Engineer: The target is an AraC family transcriptional regulator from Caballeronia insecticola.

Target sequence: MASFTTFTQRPSINDMRLSIFALDGVFDTGLTALLDTFATANELAALQGFDAAPVEVNLVGVRRRVRTALGFSAMVEPLSAVRQPDWVVVPARHAN

Starting nanobody, numbered sequentially along the chain: QVQLVESGGGSVQAGGSLRLSCVASGDIFSVRSVGWFRQAPGKEREGVAALSVRSGNPYYADSVKGRFTVSLDNAKNTVYLQMNSLKPEDTALYYCAARGTFLFMWSNPNYWSYWGQGTQVTVSA

The two are predicted to dock like this:
Amino acid sequence: MASFTTFTQRPSINDMRLSIFALDGVFDTGLTALLDTFATANELAALQGFDAAPVEVNLVGVRRRVRTALGFSAMVEPLSAVRQPDWVVVPARHAN
Amino acid sequence: QVQLVESGGGSVQAGGSLRLSCVASGDIFSVRSVGWFRQAPGKEREGVAALSVRSGNPYYADSVKGRFTVSLDNAKNTVYLQMNSLKPEDTALYYCAARGTFLFMWSNPNYWSYWGQGTQVTVSA
């Protein structure tokens, strides 16, 4: 027999943690599209009243900075310093 | 330029509560995110909580989730940190921070442009 527990069931409040692993030479368009997409999704979901925790987005790399294919630079965390991500994305980079 | 002035720190016994305040002034229209960091002696500055000004989306360090609440009163240009169920491990100098960008890398101090001078919180056993 199934029991009804709908009102006692707590909604999930766990944040989704996304780590973007950026290597030197990362394609600028790929990196920035990911950043813009998640930033926009987080804002729109909240403004439209969805009851979802925002996605925590971190840039992770080998050193403290990454240099993009077009020569821009971004600060990153070393992988060892990042709390357990739920997802890791590795954007494309320019080949040698 | 954005100026941030913290207040509300002090000493409290474990299990107690404090509310920190941070009054923002200057070019506050450019601020997209506000937050709180802390630094205990001999430790790195760490993110505690952050808030998107437009959407109200909050982020919390795992160590404070469920105990601390960040909020913003736009009418007073004041950021709050409500700290409940305080533990001795929460003892630190607490800093208010602001940035002109969206909240990615929310816990990395290097992505934050404006900082207060800090207010001390001391939690005794």

Analyst: All structures and binding outcomes here are computational predictions, and none has been measured.

Engineer: Suppose I say that swapping the binder's phenylalanine 104 to leucine and asparagine 110 to glutamate, both in CDR3, would impair recognition. True?

Analyst: Not true; predicted recognition improves. Phe104 lay against target Val57 and Leu59, whereas leucine keeps Val57 and reaches helix residues Leu35 and Ala39. Binder Met105 also gains Leu35. Glu110 stays against target Met75 and adds a salt bridge to target Arg65. Either swap could be responsible, and both enter the baseline.

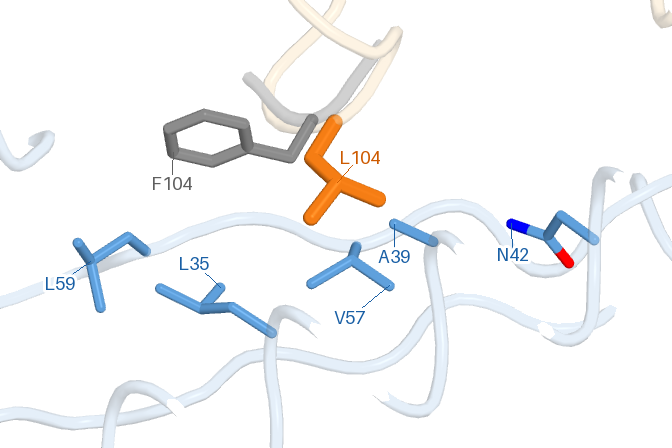
Phenylalanine 104 to leucine near target Leu35, Ala39, Val57 and Leu59, with the old side chain gray, the new one orange and target residues blue. Dashes in these pictures mark polar contacts in a single prediction; only those that persist from model to model count as bonds in the text.

Engineer: Would asparagine 57 to threonine, leucine 104 to phenylalanine and serine 107 to alanine help or hurt?

Analyst: Hurt badly, by prediction. In CDR2, Thr57 keeps contact with target Pro54 but loses asparagine's hydrogen bond to the target's Asn42 backbone, perhaps for lack of reach. Phe104 only grazes target Leu35 and Val57, and Ala107 gives up already faint contacts.

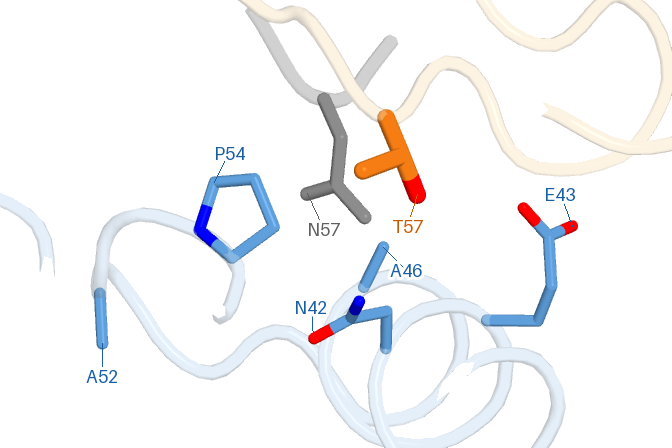
Asparagine 57 to threonine near target Asn42 and Pro54.

Engineer: Are tyrosine 59 to isoleucine, serine 107 to isoleucine and glutamate 110 to arginine harmful or helpful to the complex?

Analyst: Very harmful in the prediction, which finds no reliable binding arrangement. Tyr59's hydroxyl, which bonded to target Asn42, is gone. Arg110 also puts positive charge where glutamate paired with target Arg65, so repulsion is plausible, though unproven.

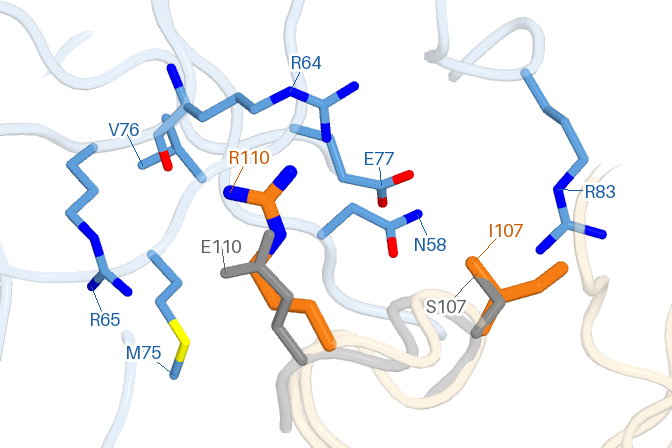
Glutamate 110 to arginine and serine 107 to isoleucine, overlaid on the baseline pose near target Arg64, Arg65 and Arg83.

Engineer: Do serine 52 to lysine, tyrosine 59 to methionine and tyrosine 111 to methionine reduce binding?

Analyst: Yes, predicted binding drops sharply, and the nanobody has no dependable placement. The original side chains made hydrogen bonds to target Glu43, Asn42 and the Met75 backbone, respectively. Methionine is a poor substitute in such bonds, and lysine may be too long for serine's spot.

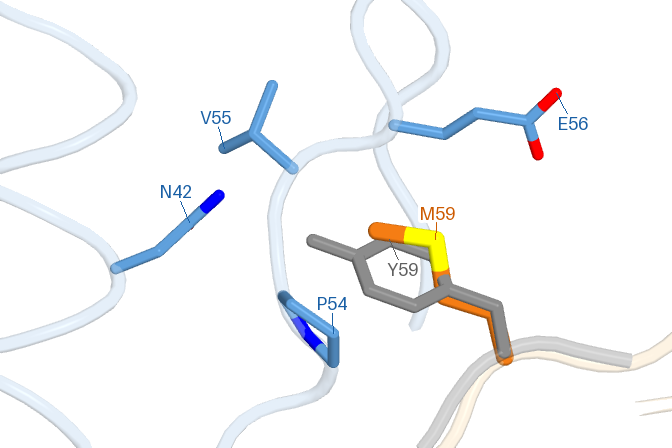
Tyrosine 59 to methionine near target Asn42, Pro54 and Glu56.

Engineer: Describe the change in predicted affinity from asparagine 57 to proline, leucine 104 to phenylalanine and tyrosine 111 to serine.

Analyst: Predicted affinity falls steeply. Pro57 still meets target Pro54 but cannot donate a hydrogen bond to Asn42. Phe104 keeps only target Val57, and little Ser111 scarcely reaches target Met75. The binder shifts, and new salt bridges from its Arg32 and Arg54 to target Glu43 don't compensate.

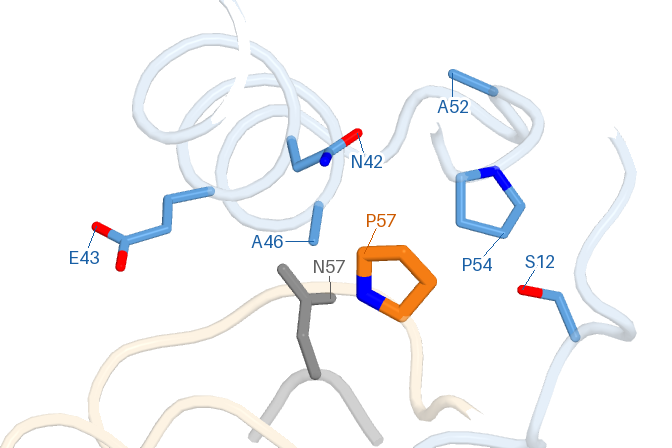
Asparagine 57 to proline near target Asn42 and Pro54.

Engineer: Arginine 54 to tyrosine with leucine 104 to aspartate would impair recognition. True?

Analyst: True, predicted recognition is severely impaired, with no trustworthy pose. Binder Arg54 rested against target Leu47, and Leu104 against Leu35, Ala39 and Val57. A short, charged side chain may be costly in that greasy patch, but the tyrosine could contribute too.

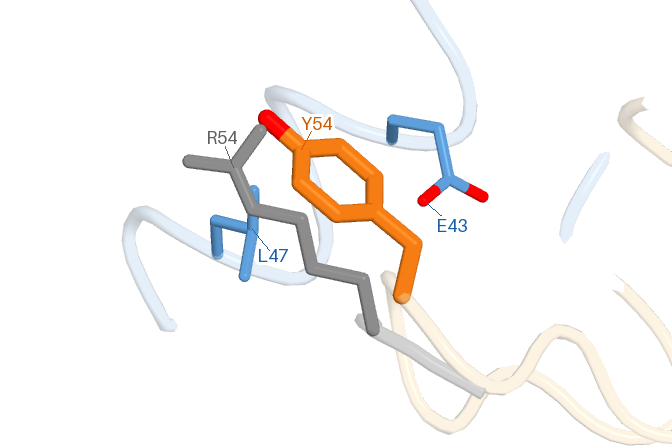
Arginine 54 to tyrosine, overlaid on the baseline pose near target Glu43 and Leu47.

Engineer: Would phenylalanine 102 to glycine, leucine 104 to tyrosine and methionine 105 to tyrosine help or hurt?

Analyst: They are predicted to hurt greatly, leaving the docking uncertain. Glycine removes the ring that covered target Ala39 and Glu43. The tyrosines may crowd the area where Met105 contacts target Leu35, Asn58 and Leu59 and bonds backbone to backbone with Val57.

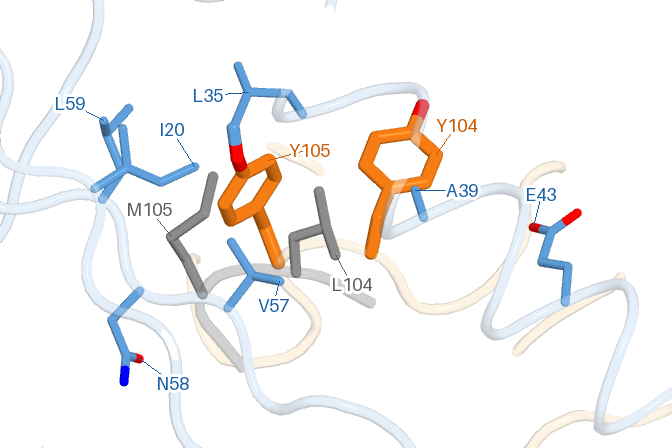
Leucine 104 and methionine 105, each to tyrosine, near target Leu35, Ala39, Val57 and Leu59.

Engineer: Is phenylalanine 102 to glycine harmful or helpful alongside leucine 104 to phenylalanine and methionine 105 to phenylalanine?

Analyst: Very harmful, as modelled, and again no convincing complex emerges. Dropping the tyrosine hydroxyls rescues nothing. That suggests trouble from ring bulk, the missing Phe102 side chain, or both.

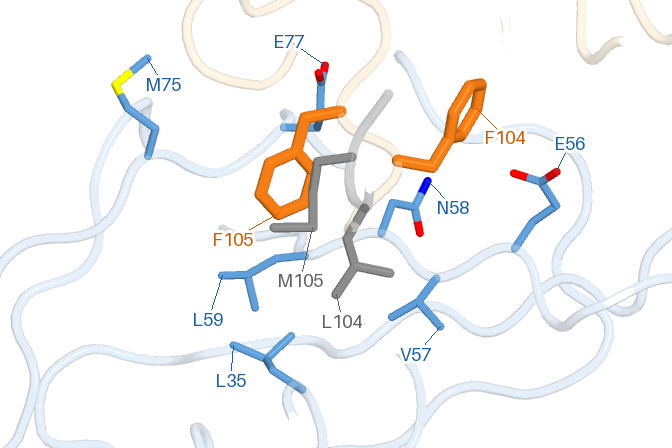
Methionine 105 and leucine 104, each to phenylalanine, near target Leu35, Val57 and Leu59.

Engineer: Do arginine 54 to lysine, serine 55 to asparagine and asparagine 57 to glycine reduce binding?

Analyst: Yes, computed binding weakens. All of these CDR2 positions fade to glancing contacts, giving up target Leu47 and the hydrogen bonds to Glu43 and Asn42. Binder Ser52 loses its Glu43 bond too, so the loop seems to loosen its hold on the helix.

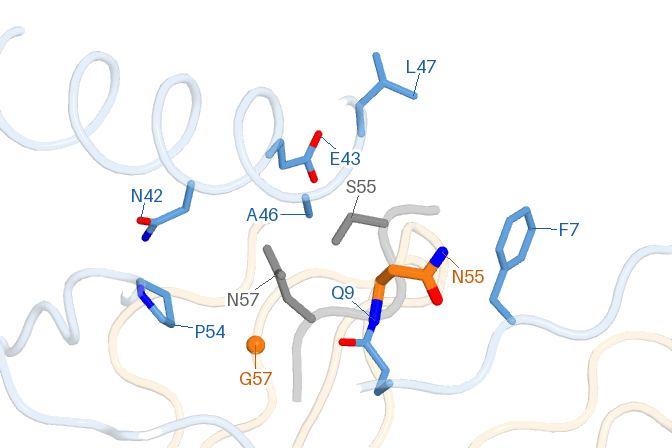
Serine 55 to asparagine and asparagine 57 to glycine near target Asn42, Glu43 and Ala46.

Engineer: What happens to predicted affinity with phenylalanine 102 to tyrosine, serine 107 to aspartate and asparagine 108 to isoleucine?

Analyst: Predicted affinity falls a long way. Tyr102 keeps target Ala39 but loses Glu43. Asp107 forms a salt bridge with target Arg83, yet sits near the like charge of Glu77, which may offset it. Ile108 trades target Glu77 for Met75 and Val76, and the pose moves.

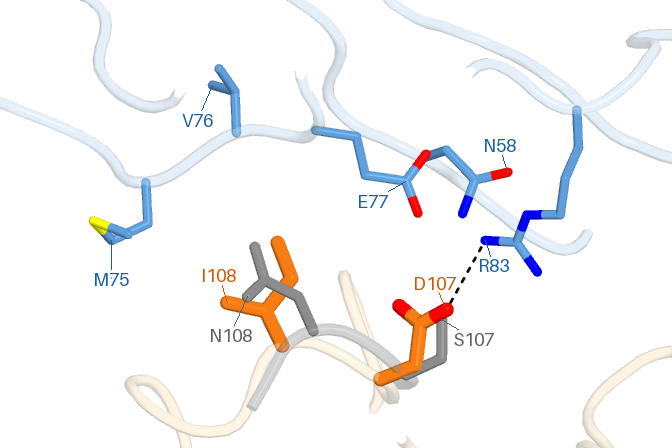
Asparagine 108 to isoleucine and serine 107 to aspartate near target Met75, Glu77 and Arg83.

Engineer: Proline 58 to lysine with asparagine 108 to phenylalanine would impair recognition. True?

Analyst: True, and the predicted loss is large. Binder position 58 only brushes target Pro54 either way. Phe108 extends beyond target Glu77 to Met75 and Val76, but the binder moves, breaking Tyr59's bond to target Asn42 and Met105's contact with Leu35. Extra local contact may cost fit elsewhere.

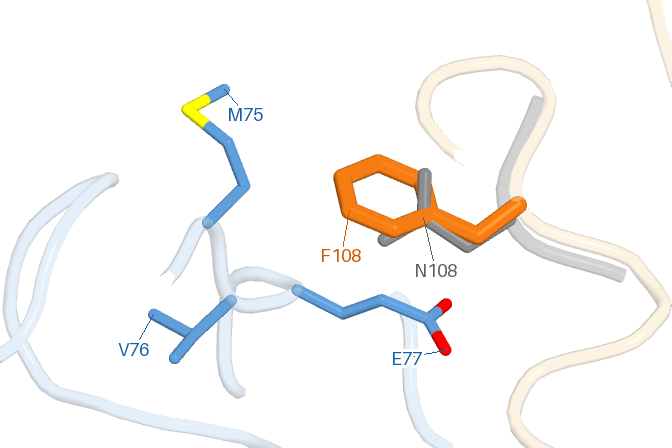
Asparagine 108 to phenylalanine near target Met75, Val76 and Glu77.

Engineer: Would arginine 54 to threonine, phenylalanine 102 to isoleucine and tyrosine 111 to leucine help or hurt?

Analyst: Hurt considerably, the predictions say. Thr54 trades target Leu47 for a hydrogen bond to Glu43, and Ile102 hardly reaches Ala39. Leu111 still touches target Met75 but has no hydroxyl for its backbone. The pose shifts, and binder Leu104 and Met105 lose helix contacts.

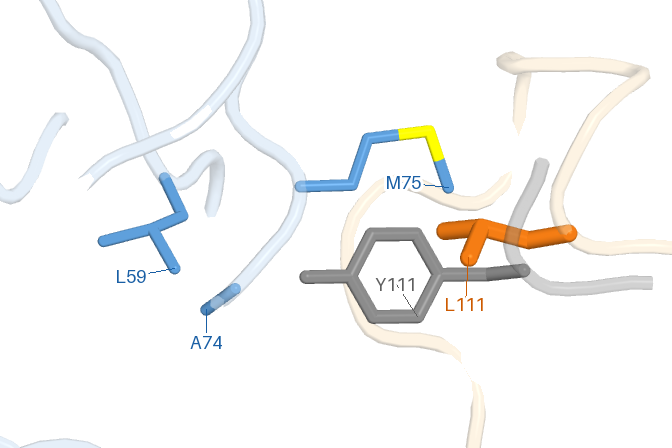
Tyrosine 111 to leucine near target Ala74 and Met75.

Engineer: Are asparagine 57 to phenylalanine, leucine 104 to glutamate and glutamate 110 to glutamine harmful or helpful?

Analyst: Harmful, by prediction. Phe57 spreads over target Asn42, Glu43, Ala46 and Pro54 but loses the hydrogen bond. Glu104 keeps leucine's neighbours and bonds to the target's Ala39 backbone. Gln110 exchanges the salt bridge for a hydrogen bond to target Arg64. Despite the added contacts, burying one charge and removing another may be costly.

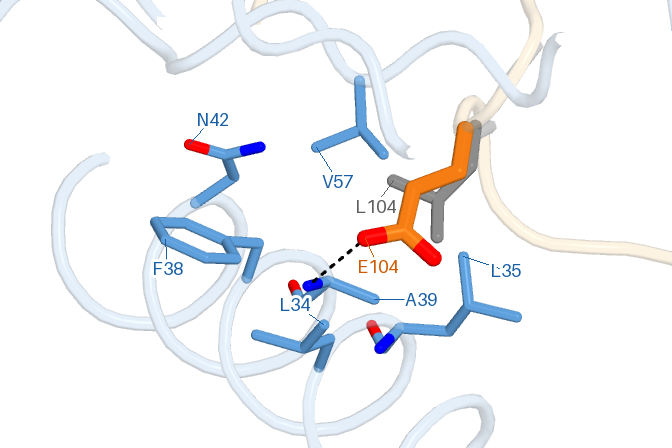
Leucine 104 to glutamate near target Leu35, Ala39 and Val57.

Engineer: Do phenylalanine 102 to aspartate and asparagine 108 to tyrosine reduce binding?

Analyst: Yes, expected binding drops heavily, and no pose is credible. Aspartate brings negative charge to where the ring lay against target Glu43, while tyrosine adds bulk beside target Glu77. Either could disrupt the fit.

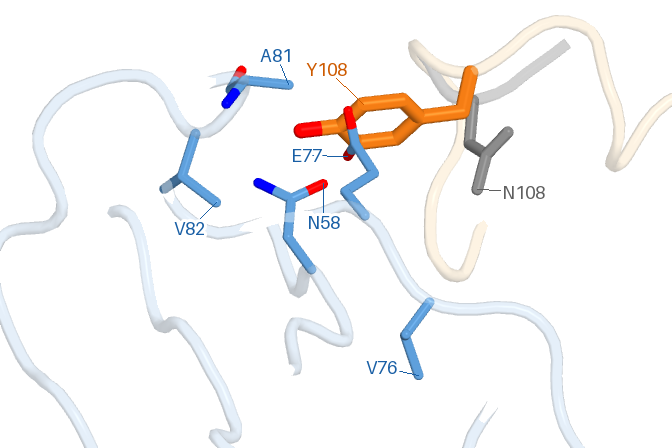
Asparagine 108 to tyrosine, overlaid on the baseline pose near target Val76 and Glu77.

Engineer: Describe the change in predicted affinity from arginine 54 to glycine, leucine 104 to phenylalanine and tyrosine 111 to tryptophan.

Analyst: Predicted affinity falls markedly, and the binder shifts. Gly54 loses target Leu47, and Phe104 keeps Leu35 and Val57 but misses Ala39. Trp111 lies against target Met75 without bonding to its backbone, so a larger ring doesn't reproduce tyrosine's role.

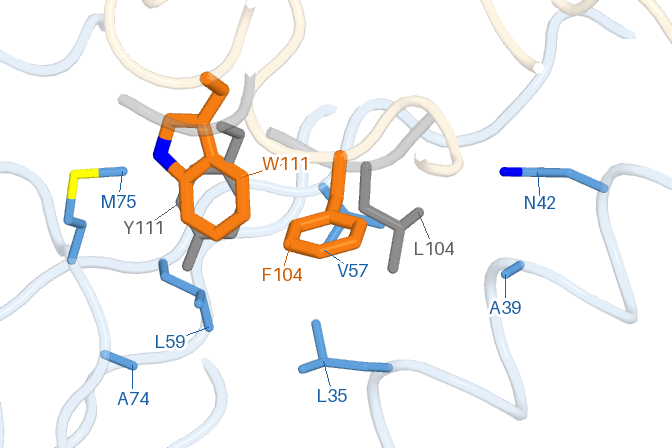
Leucine 104 to phenylalanine and tyrosine 111 to tryptophan near target Leu35, Val57 and Met75.

Engineer: Serine 55 to proline with tyrosine 59 to isoleucine would impair recognition. True?

Analyst: Not true; predicted recognition stays about steady, and the baseline is unchanged. Binder Ser52 and position 55 lose their bonds to target Glu43. Ile59 loses the Asn42 bond but still covers target Pro54 and Glu56. Binder Asn57 switches to the backbones of target Phe50 and Ala52, which may compensate. Tyrosine's hydroxyl at 59 looks dispensable.

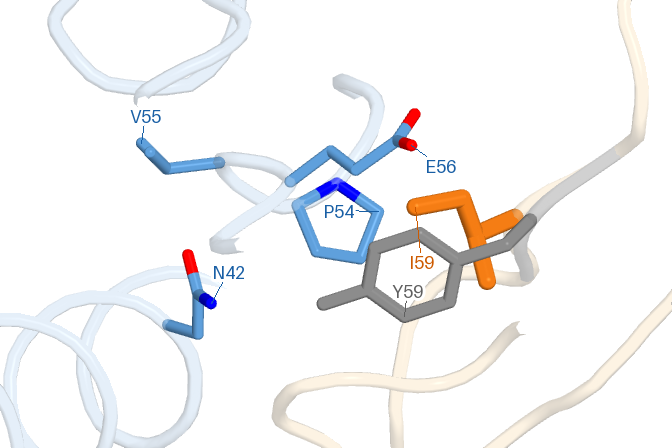
Tyrosine 59 to isoleucine near target Asn42, Pro54 and Glu56.

Engineer: Would arginine 54 to glycine, leucine 104 to tyrosine and glutamate 110 to asparagine help or hurt?

Analyst: Hurt substantially, as computed. Gly54 gives up target Leu47, and neutral Asn110 keeps Met75 but loses the salt bridge. Tyr104 misses target Ala39, while binder Met105 leaves Leu35 for Val76 and Glu77, much as it can with phenylalanine at 104.

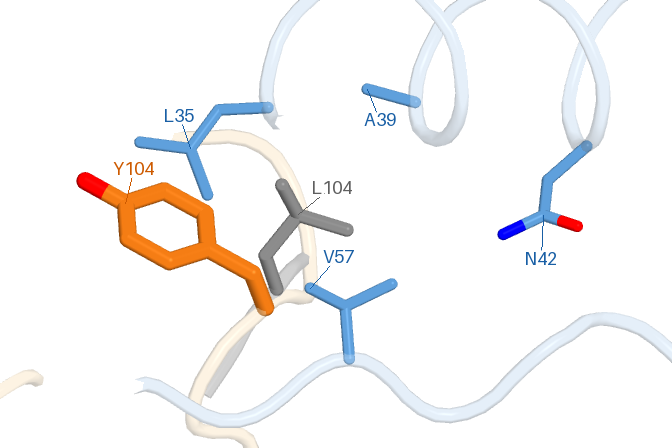
Leucine 104 to tyrosine near target Leu35, Ala39 and Val57.

Engineer: Are tyrosine 59 to phenylalanine, serine 107 to threonine and glutamate 110 to aspartate harmful or helpful?

Analyst: Helpful, by prediction, and all enter the baseline. Phe59 gives up the bond to target Asn42 but lies across Pro54, Val55 and Glu56. Thr107 turns serine's faint contact with target Arg83 into a close one with a hydrogen bond. Asp110 keeps target Met75 and pairs with Arg64 instead of Arg65. These conservative swaps may refine the fit, though their separate shares are unknown.

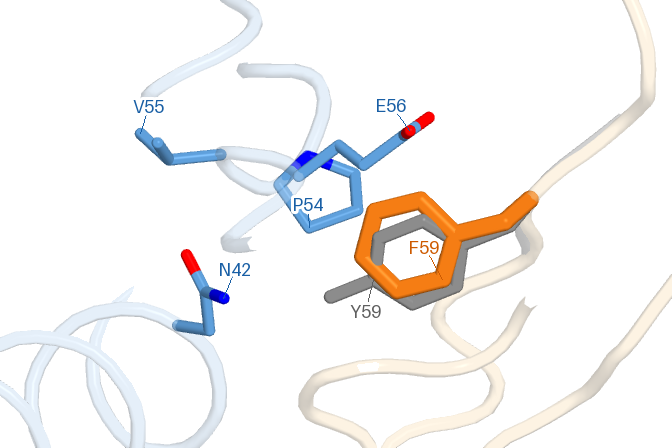
Tyrosine 59 to phenylalanine near target Asn42, Pro54, Val55 and Glu56.

Engineer: Do serine 55 to asparagine, asparagine 57 to alanine and leucine 104 to phenylalanine reduce binding?

Analyst: Yes, modelled binding declines. Asn55 touches target Glu43 and Ala46 without serine's hydrogen bond, and Ala57 keeps Pro54 but cannot bond to Asn42. Phe104 again misses target Ala39, and binder Met105 again leaves Leu35.

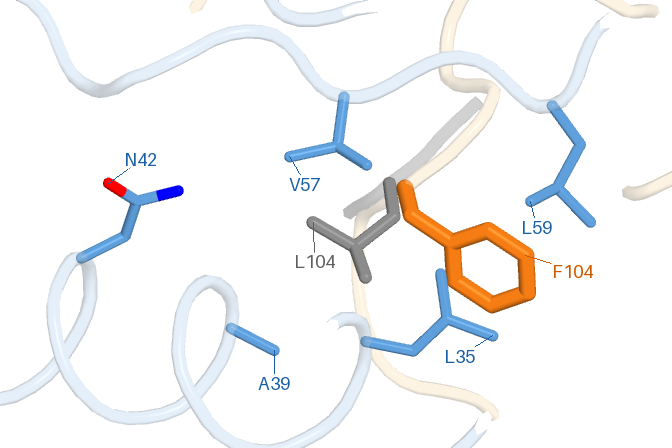
Leucine 104 to phenylalanine near target Leu35, Ala39 and Val57.

Engineer: Which design comes out best overall?

Analyst: The baseline carrying Phe59, Leu104, Thr107 and Asp110. Its predicted binding is far better than the starting nanobody's, with a confidently modelled interface.

Final sequence: QVQLVESGGGSVQAGGSLRLSCVASGDIFSVRSVGWFRQAPGKEREGVAALSVRSGNPFYADSVKGRFTVSLDNAKNTVYLQMNSLKPEDTALYYCAARGTFLLMWTNPDYWSYWGQGTQVTVSA

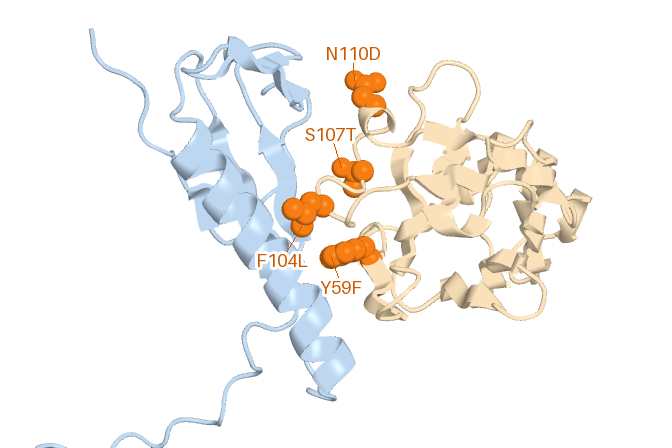
The final complex, with the target pale blue, the binder pale orange and side chains that differ from the start as orange spheres.

Engineer: What does this target want from a binder?

Analyst: The predictions favor a hydrophobic CDR3 core: Phe102 over target Ala39 and Glu43, Leu104 against Leu35, Ala39 and Val57, and flexible Met105 along the strand from Val57 to Leu59. Around it, they favor Trp106 at target Glu56, small polar Thr107 at Arg83, Asn108 at Glu77, an acidic residue at 110 facing Arg64 or Arg65, and Tyr111 bonding to the Met75 backbone.

In CDR2, they favor small hydrogen-bond donors, with Ser52 and Ser55 at target Glu43 and Asn57 at the Asn42 backbone, although one rearranged variant manages without those particular bonds. Binder Arg54 covers target Leu47, and position 59 suits a hydrophobic side chain over target Pro54. Framework Asp62 pairs with target Arg17.

They disfavor rings or acids at 104, rings at 105, bulk at 108, losing the negative charge at 110, and replacing Phe102 or Tyr111. Since every variant combines swaps, these preferences are inferences from recurring patterns.